User: The target is a sulfurtransferase from Thiogranum longum.

Target sequence: MGQQLRNVPRDESGLLCDPHDWTPELARELAREDGIEELSEEHWRLIESLRNYYAKYHVPPSSTRICHDTHLTAEATHHLFPNCLEAWRIAGLPDPGEEAKAYLSAE

Starting minibinder sequence: SSKELIEAVQAFNSQASSARLYRVFKKVFDKIEMRAEAAEEQGSSDSDEVERLMDKLMDILESYIEDGKSDEEVYRELEELLKELQ

The two are predicted to dock like this:
Amino acid sequence: MGQQLRNVPRDESGLLCDPHDWTPELARELAREDGIEELSEEHWRLIESLRNYYAKYHVPPSSTRICHDTHLTAEATHHLFPNCLEAWRIAGLPDPGEEAKAYLSAE
Amino acid sequence: SSKELIEAVQAFNSQASSARLYRVFKKVFDKIEMRAEAAEEQGSSDSDEVERLMDKLMDILESYIEDGKSDEEVYRELEELLKELQ
Repeated sequence: MGQQLRNVPRDESGLLCDPHDWTPELARELAREDGIEELSEEHWRLIESLRNYYAKYHVPPSSTRICHDTHLTAEATHHLFPNCLEAWRIAGLPDPGEEAKAYLSAE
Repeated sequence: SSKELIEAVQAFNSQASSARLYRVFKKVFDKIEMRAEAAEEQGSSDSDEVERLMDKLMDILESYIEDGKSDEEVYRELEELLKELQ
């Protein structure tokens, strides 16, 4: 784990406590925890779509909305991240609530 | 207004008590929002229909948040709205 990640507070689920601490470099460190060694352009598109949606609505998107906004198929998104909760974590977004976490983890 | 809808969505997101209620809520909201974005991009006559759908969603969400309507009844109302969106 990199030194930058050690200095950033995270909750019990591993989500950033303060999304303002997020940087692209922190995202790379978070991704390495999941075995994702490099973030491709498709990874960054999904991360940015999550952050843009959150900036507007302050809740997570549906998988349908993610696919629409990124122009990726559902199959492609599943190849990028283990599940949508891990994508949310790597995007540095805060605890969305228990039902939302369950939703994201099942997608 | 869309600001009021977004606030209701945030409140509902934090209060939803079951997986099935949460799932149908996400589908309905995102389908309506995608239509709203499409109508806005086209400068479209569809904006009245989108506004009607948003008002329906707002009423359903507030009935849960403010009026304490049951999970089961709100689920049925959201499912009916989802069918309209298809």

Advisor: All structures and effects described here come from computational prediction, not measurement, and real binding may differ.

User: What does E33I+Y64W do? The binder's E33, in helix 2, lies against target Y57 and hydrogen bonds to it, while Y64, in helix 3, has no stable target contact.

Advisor: This variant is expected to hurt relative to the start. I33 still touches target Y57, and binder E37 takes over the hydrogen bond, but binder K26 loses its bond to target Y53. Either change could be responsible, and neither is kept.

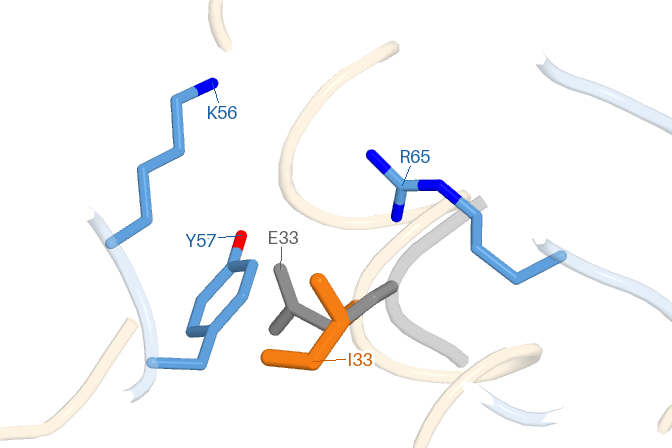
E33I near target K56, Y57 and R65, with the old side chain gray, the new one orange and target residues blue. Each close-up shows one of several predicted models, with close polar atoms joined by dashes; only those that persist from model to model count as bonds in the text.

User: What about E62K? The binder's E62 sits in helix 3, off the interface.

Advisor: The charge reversal is predicted to be deleterious, so the starting design stays. K62 does not engage the target either, and the contacts offer no explanation.

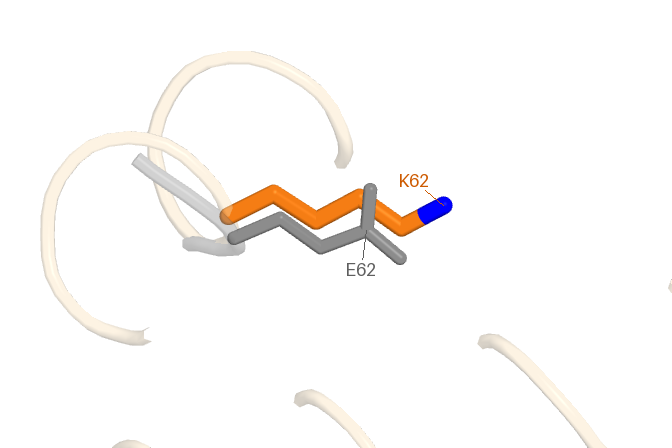
E62K, with no target residue close enough to draw.

User: And L82A, in binder helix 4? The leucine makes no lasting contact with the target.

Advisor: This is expected to help, and the variant becomes the best design so far. A82 is also off the interface. A smaller side chain might alter how the binder's helices settle together, but that is conjecture.

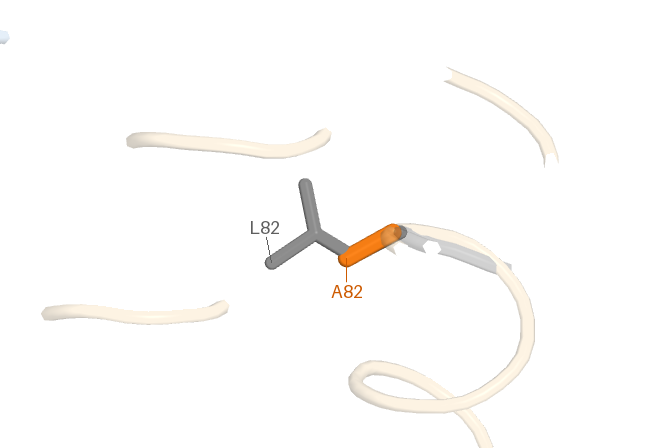
L82A, with no target residue in range.

User: With L82A carried forward, how does E33I+I65T fare? Binder E33 touches and hydrogen bonds to target Y57, while I65, in helix 3, has no target partner.

Advisor: The pair is predicted to be beneficial, making E33I+I65T+L82A the best design so far. I33 rests against target Y57, binder E37 gains a hydrogen bond to that tyrosine, and binder K26 shifts from target P61 to S62. Isoleucine plausibly suits the aromatic ring while E37 satisfies the hydroxyl. Still, E33I also appeared in a losing pair, and neither change can be credited alone.

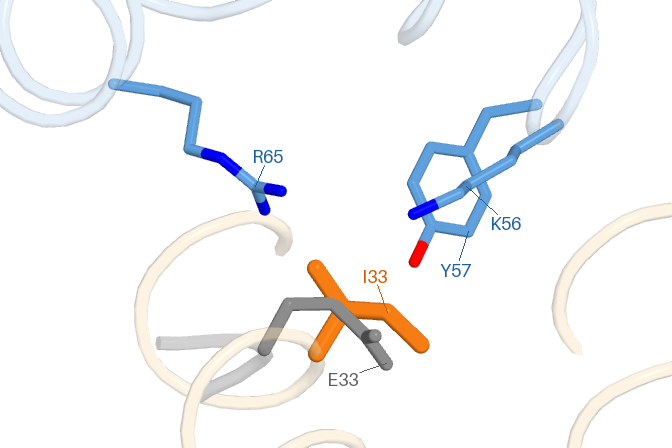
E33I beside target K56, Y57 and R65.

User: On that background, what does K26A+F29L do? In binder helix 2, K26 hydrogen bonds to the backbone of target P60 and touches S62 and Y103, while F29 leans on target Y57.

Advisor: It is expected to hurt badly. A26 loses hold of the target, and L29 meets target V59 instead. In helix 1, binder I6 moves from target Y57 to H58, and binder V9 and N13 leave target V59. Alanine probably cannot replace lysine's reach or its hydrogen bond, though F29L may contribute.

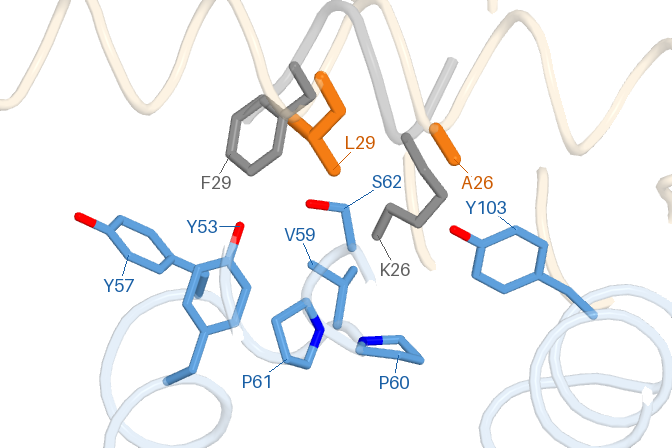
K26A+F29L among target Y53, Y57, V59, P60, S62 and Y103.

User: What happens with D30E? The binder's D30, in helix 2, hydrogen bonds to target Y53 and to both the side chain and backbone of S62, and also touches R65.

Advisor: This is predicted to be strongly deleterious. E30 keeps the bonds to target Y53 and the S62 backbone, but loses the S62 side-chain bond and the R65 contact. Despite some new contacts elsewhere, binder N13 leaves target V59 and P96, and binder M34 leaves target R65. The charge is unchanged, so glutamate is probably too long for this site.

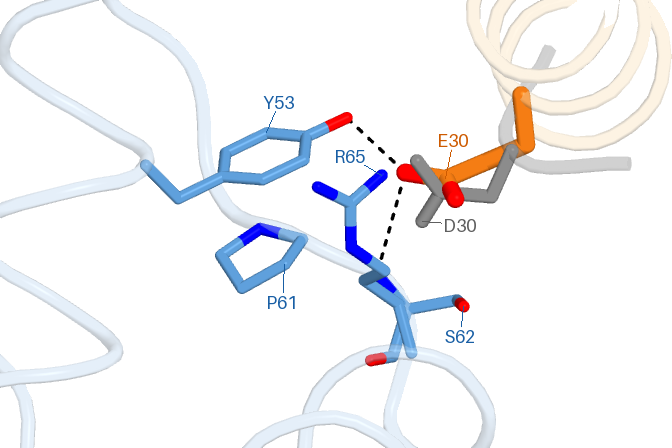
D30E with target Y53, P61, S62 and R65.

User: How about S18A+A19S? The binder's loop residue S18 grazes target E99, and A19, in helix 2, hydrogen bonds to E99 through its backbone.

Advisor: The predicted effect is neutral, and the pair is not adopted. Both new residues only brush target E99, which suggests that the backbone bond is dispensable.

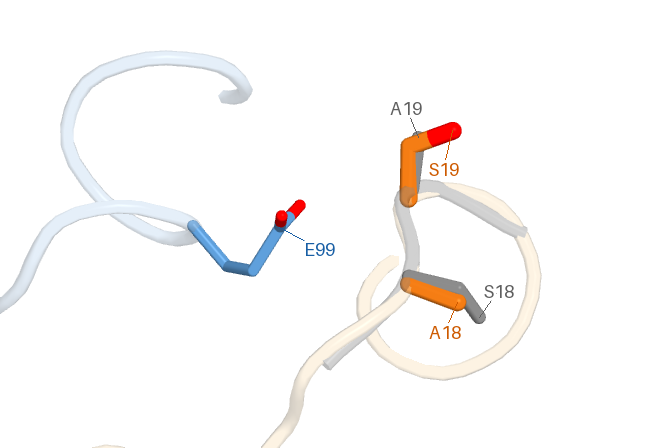
S18A+A19S next to target E99.

User: And K27N+E66Y? Neither K27, in binder helix 2, nor E66, in helix 3, consistently touches the target.

Advisor: Together they are expected to hurt considerably. The new residues stay off the interface, yet binder I6 loses target Y57 and binder N13 loses target V59 and P96. The effect looks indirect, perhaps a displacement of helix 1.

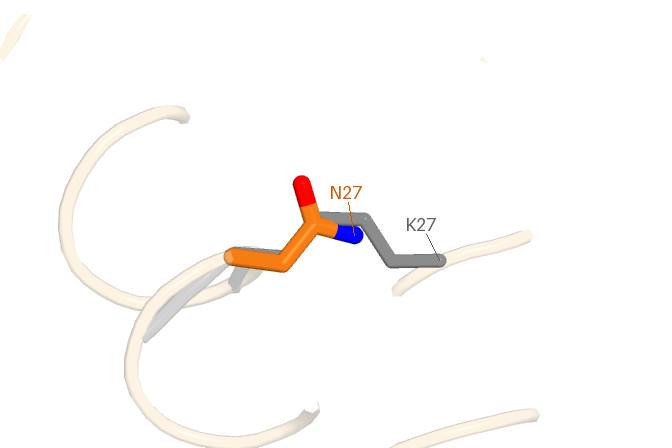
K27N, with no target residue near enough to show.

User: What does Y22Q do? The binder's Y22, in helix 2, nestles against target E99, A100 and Y103.

Advisor: It is predicted to be highly deleterious. The binder can no longer be placed reliably on the target, so no new contacts can be described. The broad aromatic ring likely provides an anchor against this target helix that flexible, polar glutamine cannot.

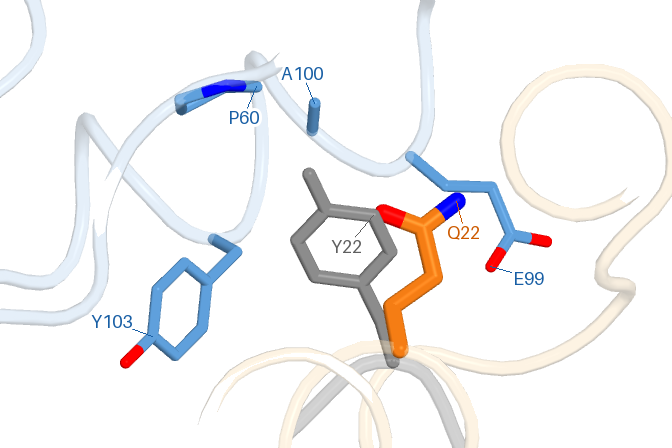
Y22Q with target P60, E99, A100 and Y103.

User: What about V28A+Y64W, in binder helices 2 and 3? Neither original residue has a regular target contact.

Advisor: This variant is expected to hurt greatly. Both positions remain off the interface, but binder K26 trades target S62 and Y103 for Y53 and P61, and binder D30 fits less closely against target S62. Altered packing within the binder may be the cause. Y64W has now appeared in two losing pairs, though never alone.

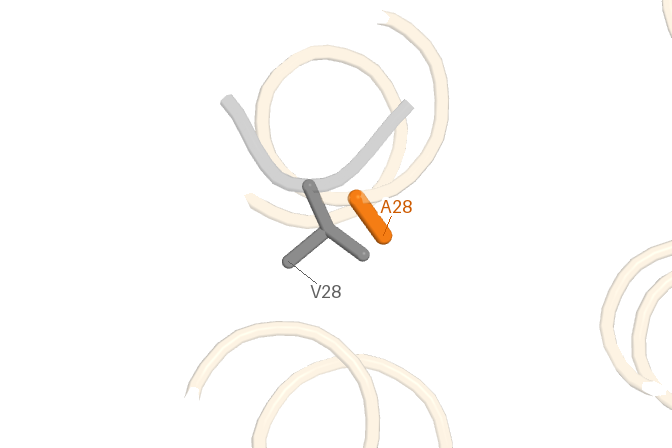
V28A, with no target residue within drawing distance.

User: How does E49R fare? The binder's E49 lies in helix 3, without a target partner.

Advisor: It is predicted to be neutral and is not kept. R49 finds no partner either, so charge here probably matters little.

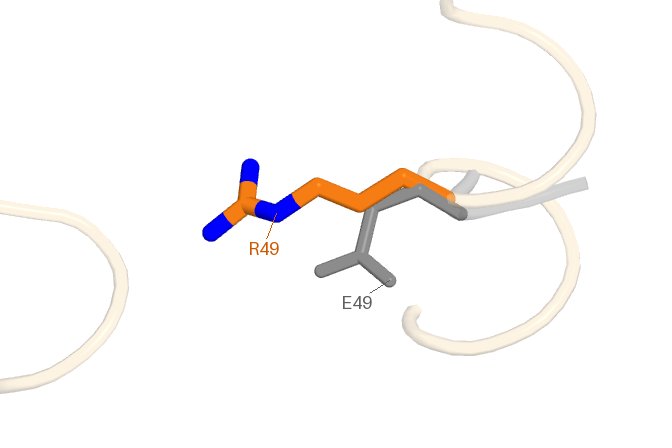
E49R, with no target residue nearby.

User: And N13L+K26Q? Binder N13, in helix 1, touches target V59 and hydrogen bonds to the P96 backbone. Binder K26 bonds to the target's P60 backbone and lies against S62 and Y103.

Advisor: The prediction is strongly deleterious. L13 retains only target V59, and Q26 only target Y103. Leucine's side chain cannot hydrogen bond, and glutamine is shorter than lysine and uncharged. Losing both bonds to the target backbone is a likely cause, though their shares cannot be separated.

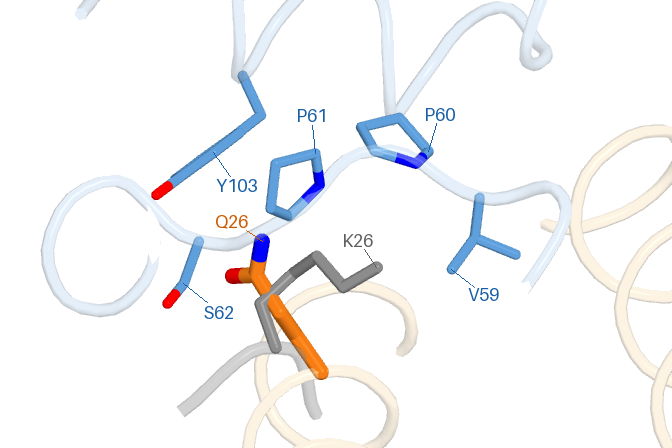
K26Q near target V59, P60, P61, S62 and Y103.

User: What about A11Q+K26A? Binder A11, in helix 1, is off the interface, while K26 engages target P60, S62 and Y103.

Advisor: These changes are expected to hurt severely. Neither new residue holds the target. Binder N13 loses target V59 and P96, and binder D30 loses its bond to target Y53. The missing lysine is the likelier cause, although this pair does not isolate it.

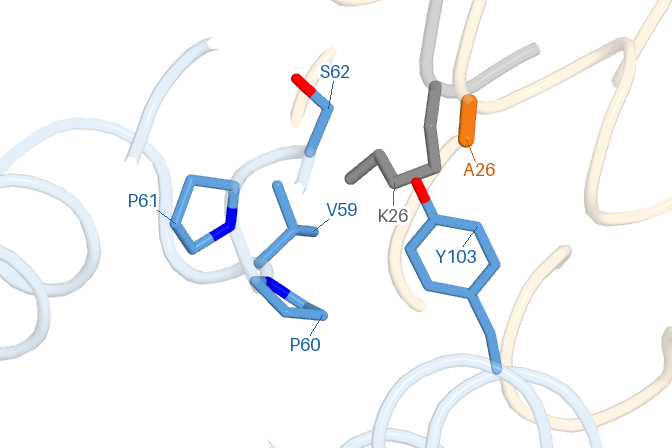
K26A beside target V59, P60, P61, S62 and Y103.

User: What does K27N do alone, given that binder K27 has no stable target contact?

Advisor: By itself it is predicted to be neutral, and it is not carried forward. N27 also stays clear of the target. The earlier loss with K27N+E66Y therefore points to E66Y or to the combination.

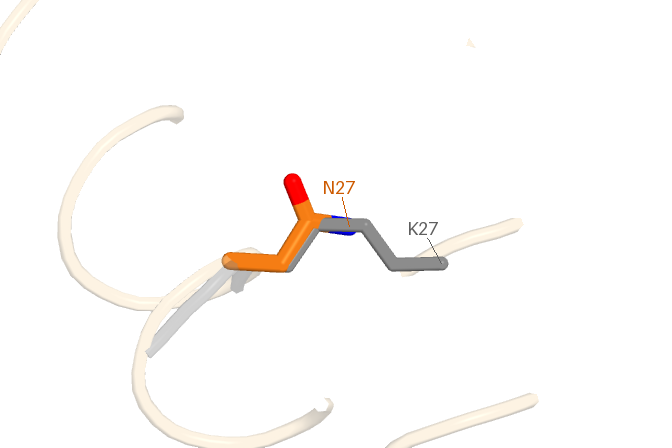
K27N, with no target residue close enough to appear.

User: How about Y22W+E37L, both in binder helix 2? Y22 rests on target E99, A100 and Y103, while E37 hydrogen bonds to target Y57 and forms a salt bridge with R65.

Advisor: This pair is expected to hurt. W22 keeps the tyrosine's partners, while L37 touches target R65 and H68 but makes neither polar interaction. Target V59 exchanges binder V9 and N13 for F25 and F29, and N13 loses its bond to target P96. The lost charge, the bulkier ring or both could be responsible.

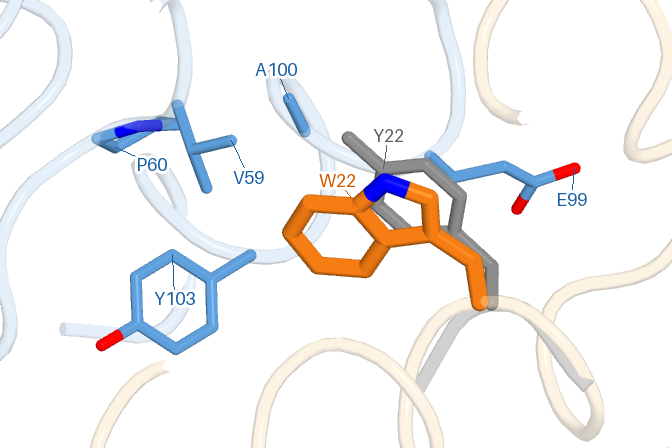
Y22W near target V59, P60, E99, A100 and Y103, with the old binder laid onto the new pose.

User: What happens with Q10K? The binder's Q10, in helix 1, hydrogen bonds to the backbone of target Y57 and lies against H58.

Advisor: A neutral result is predicted, so Q10 stays. K10 gives up the hydrogen bond but still touches target H58, suggesting that a long side chain there may be enough.

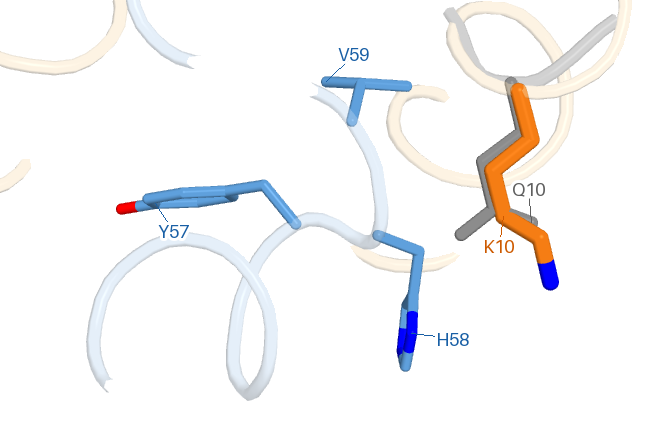
Q10K with target Y57, H58 and V59.

User: And Q10M+N13S? Binder Q10 touches target H58 and bonds to the Y57 backbone, while binder N13 touches target V59 and bonds to the P96 backbone.

Advisor: The variant is predicted to be markedly deleterious. M10 keeps only target H58, and S13 merely skims target V59, P96 and A100. Since Q10K shed the same Y57 bond harmlessly, the short serine is the likelier problem, though methionine is not cleared.

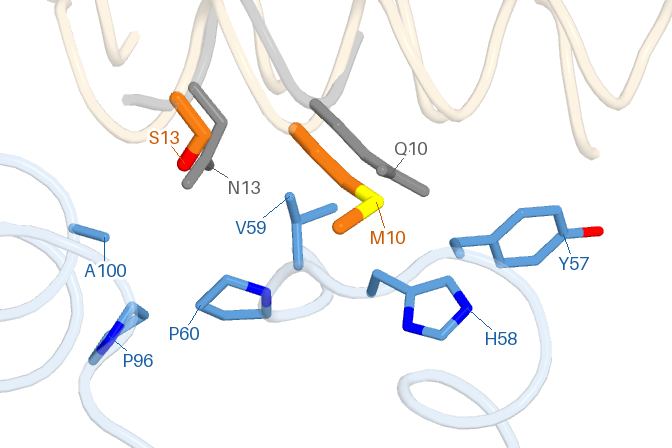
Q10M+N13S among target Y57, H58, V59, P60, P96 and A100.

User: What does K26A do alone? It removes the binder lysine that bonds to the target's P60 backbone and touches S62 and Y103.

Advisor: It is expected to hurt greatly. A26 has no lasting target contact, binder N13 loses target V59 and P96, and binder D30 sits less snugly against target Y53. This change is thus sufficient for a large loss, and the lysine probably helps position the wider interface.

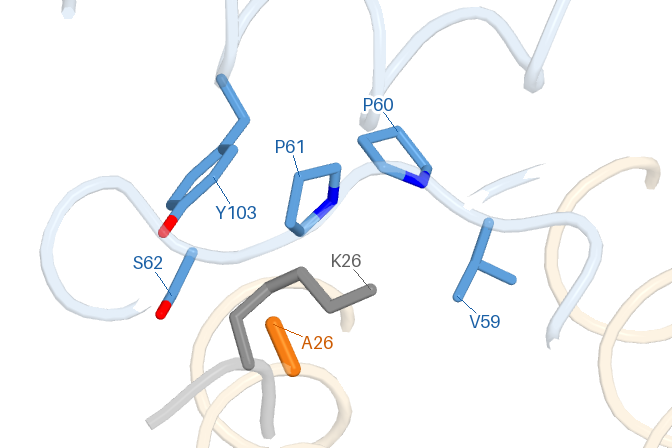
K26A with target V59, P60, P61, S62 and Y103.

User: Which design comes out best overall?

Advisor: E33I+I65T+L82A, which is predicted to be far better than the start and has a confidently modelled interface.

Final sequence: SSKELIEAVQAFNSQASSARLYRVFKKVFDKIIMRAEAAEEQGSSDSDEVERLMDKLMDILESYTEDGKSDEEVYRELEELAKELQ

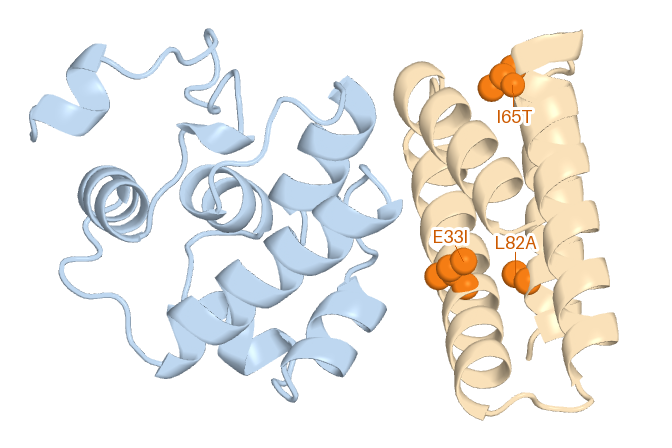
The final complex, with the target pale blue, the binder pale orange and side chains that differ from the start as orange spheres.

User: What does this target want from a binder?

Advisor: The predictions favor a helix 2 built around three positions: an aromatic ring at 22 against target E99, A100 and Y103; a lysine at 26 reaching the target's P60 backbone; and a short aspartate at 30 bonding to target Y53 and S62. A single replacement at each is expected to hurt greatly.

With less direct support, they favor nonpolar F29 and I33 against target Y57, and an acidic E37 linking target Y57 and R65. In binder helix 1, they favor N13, whose contacts with target V59 and P96 vanish in many losing variants. Binder positions 10, 18, 19, 27 and 49 appear more tolerant.

The predictions argue against removing the ring at 22, shortening 26 or lengthening 30. They also suggest caution with new bulky aromatics at 64 and 66 or a charge reversal at 62, since binder residues outside the interface can still help or hurt.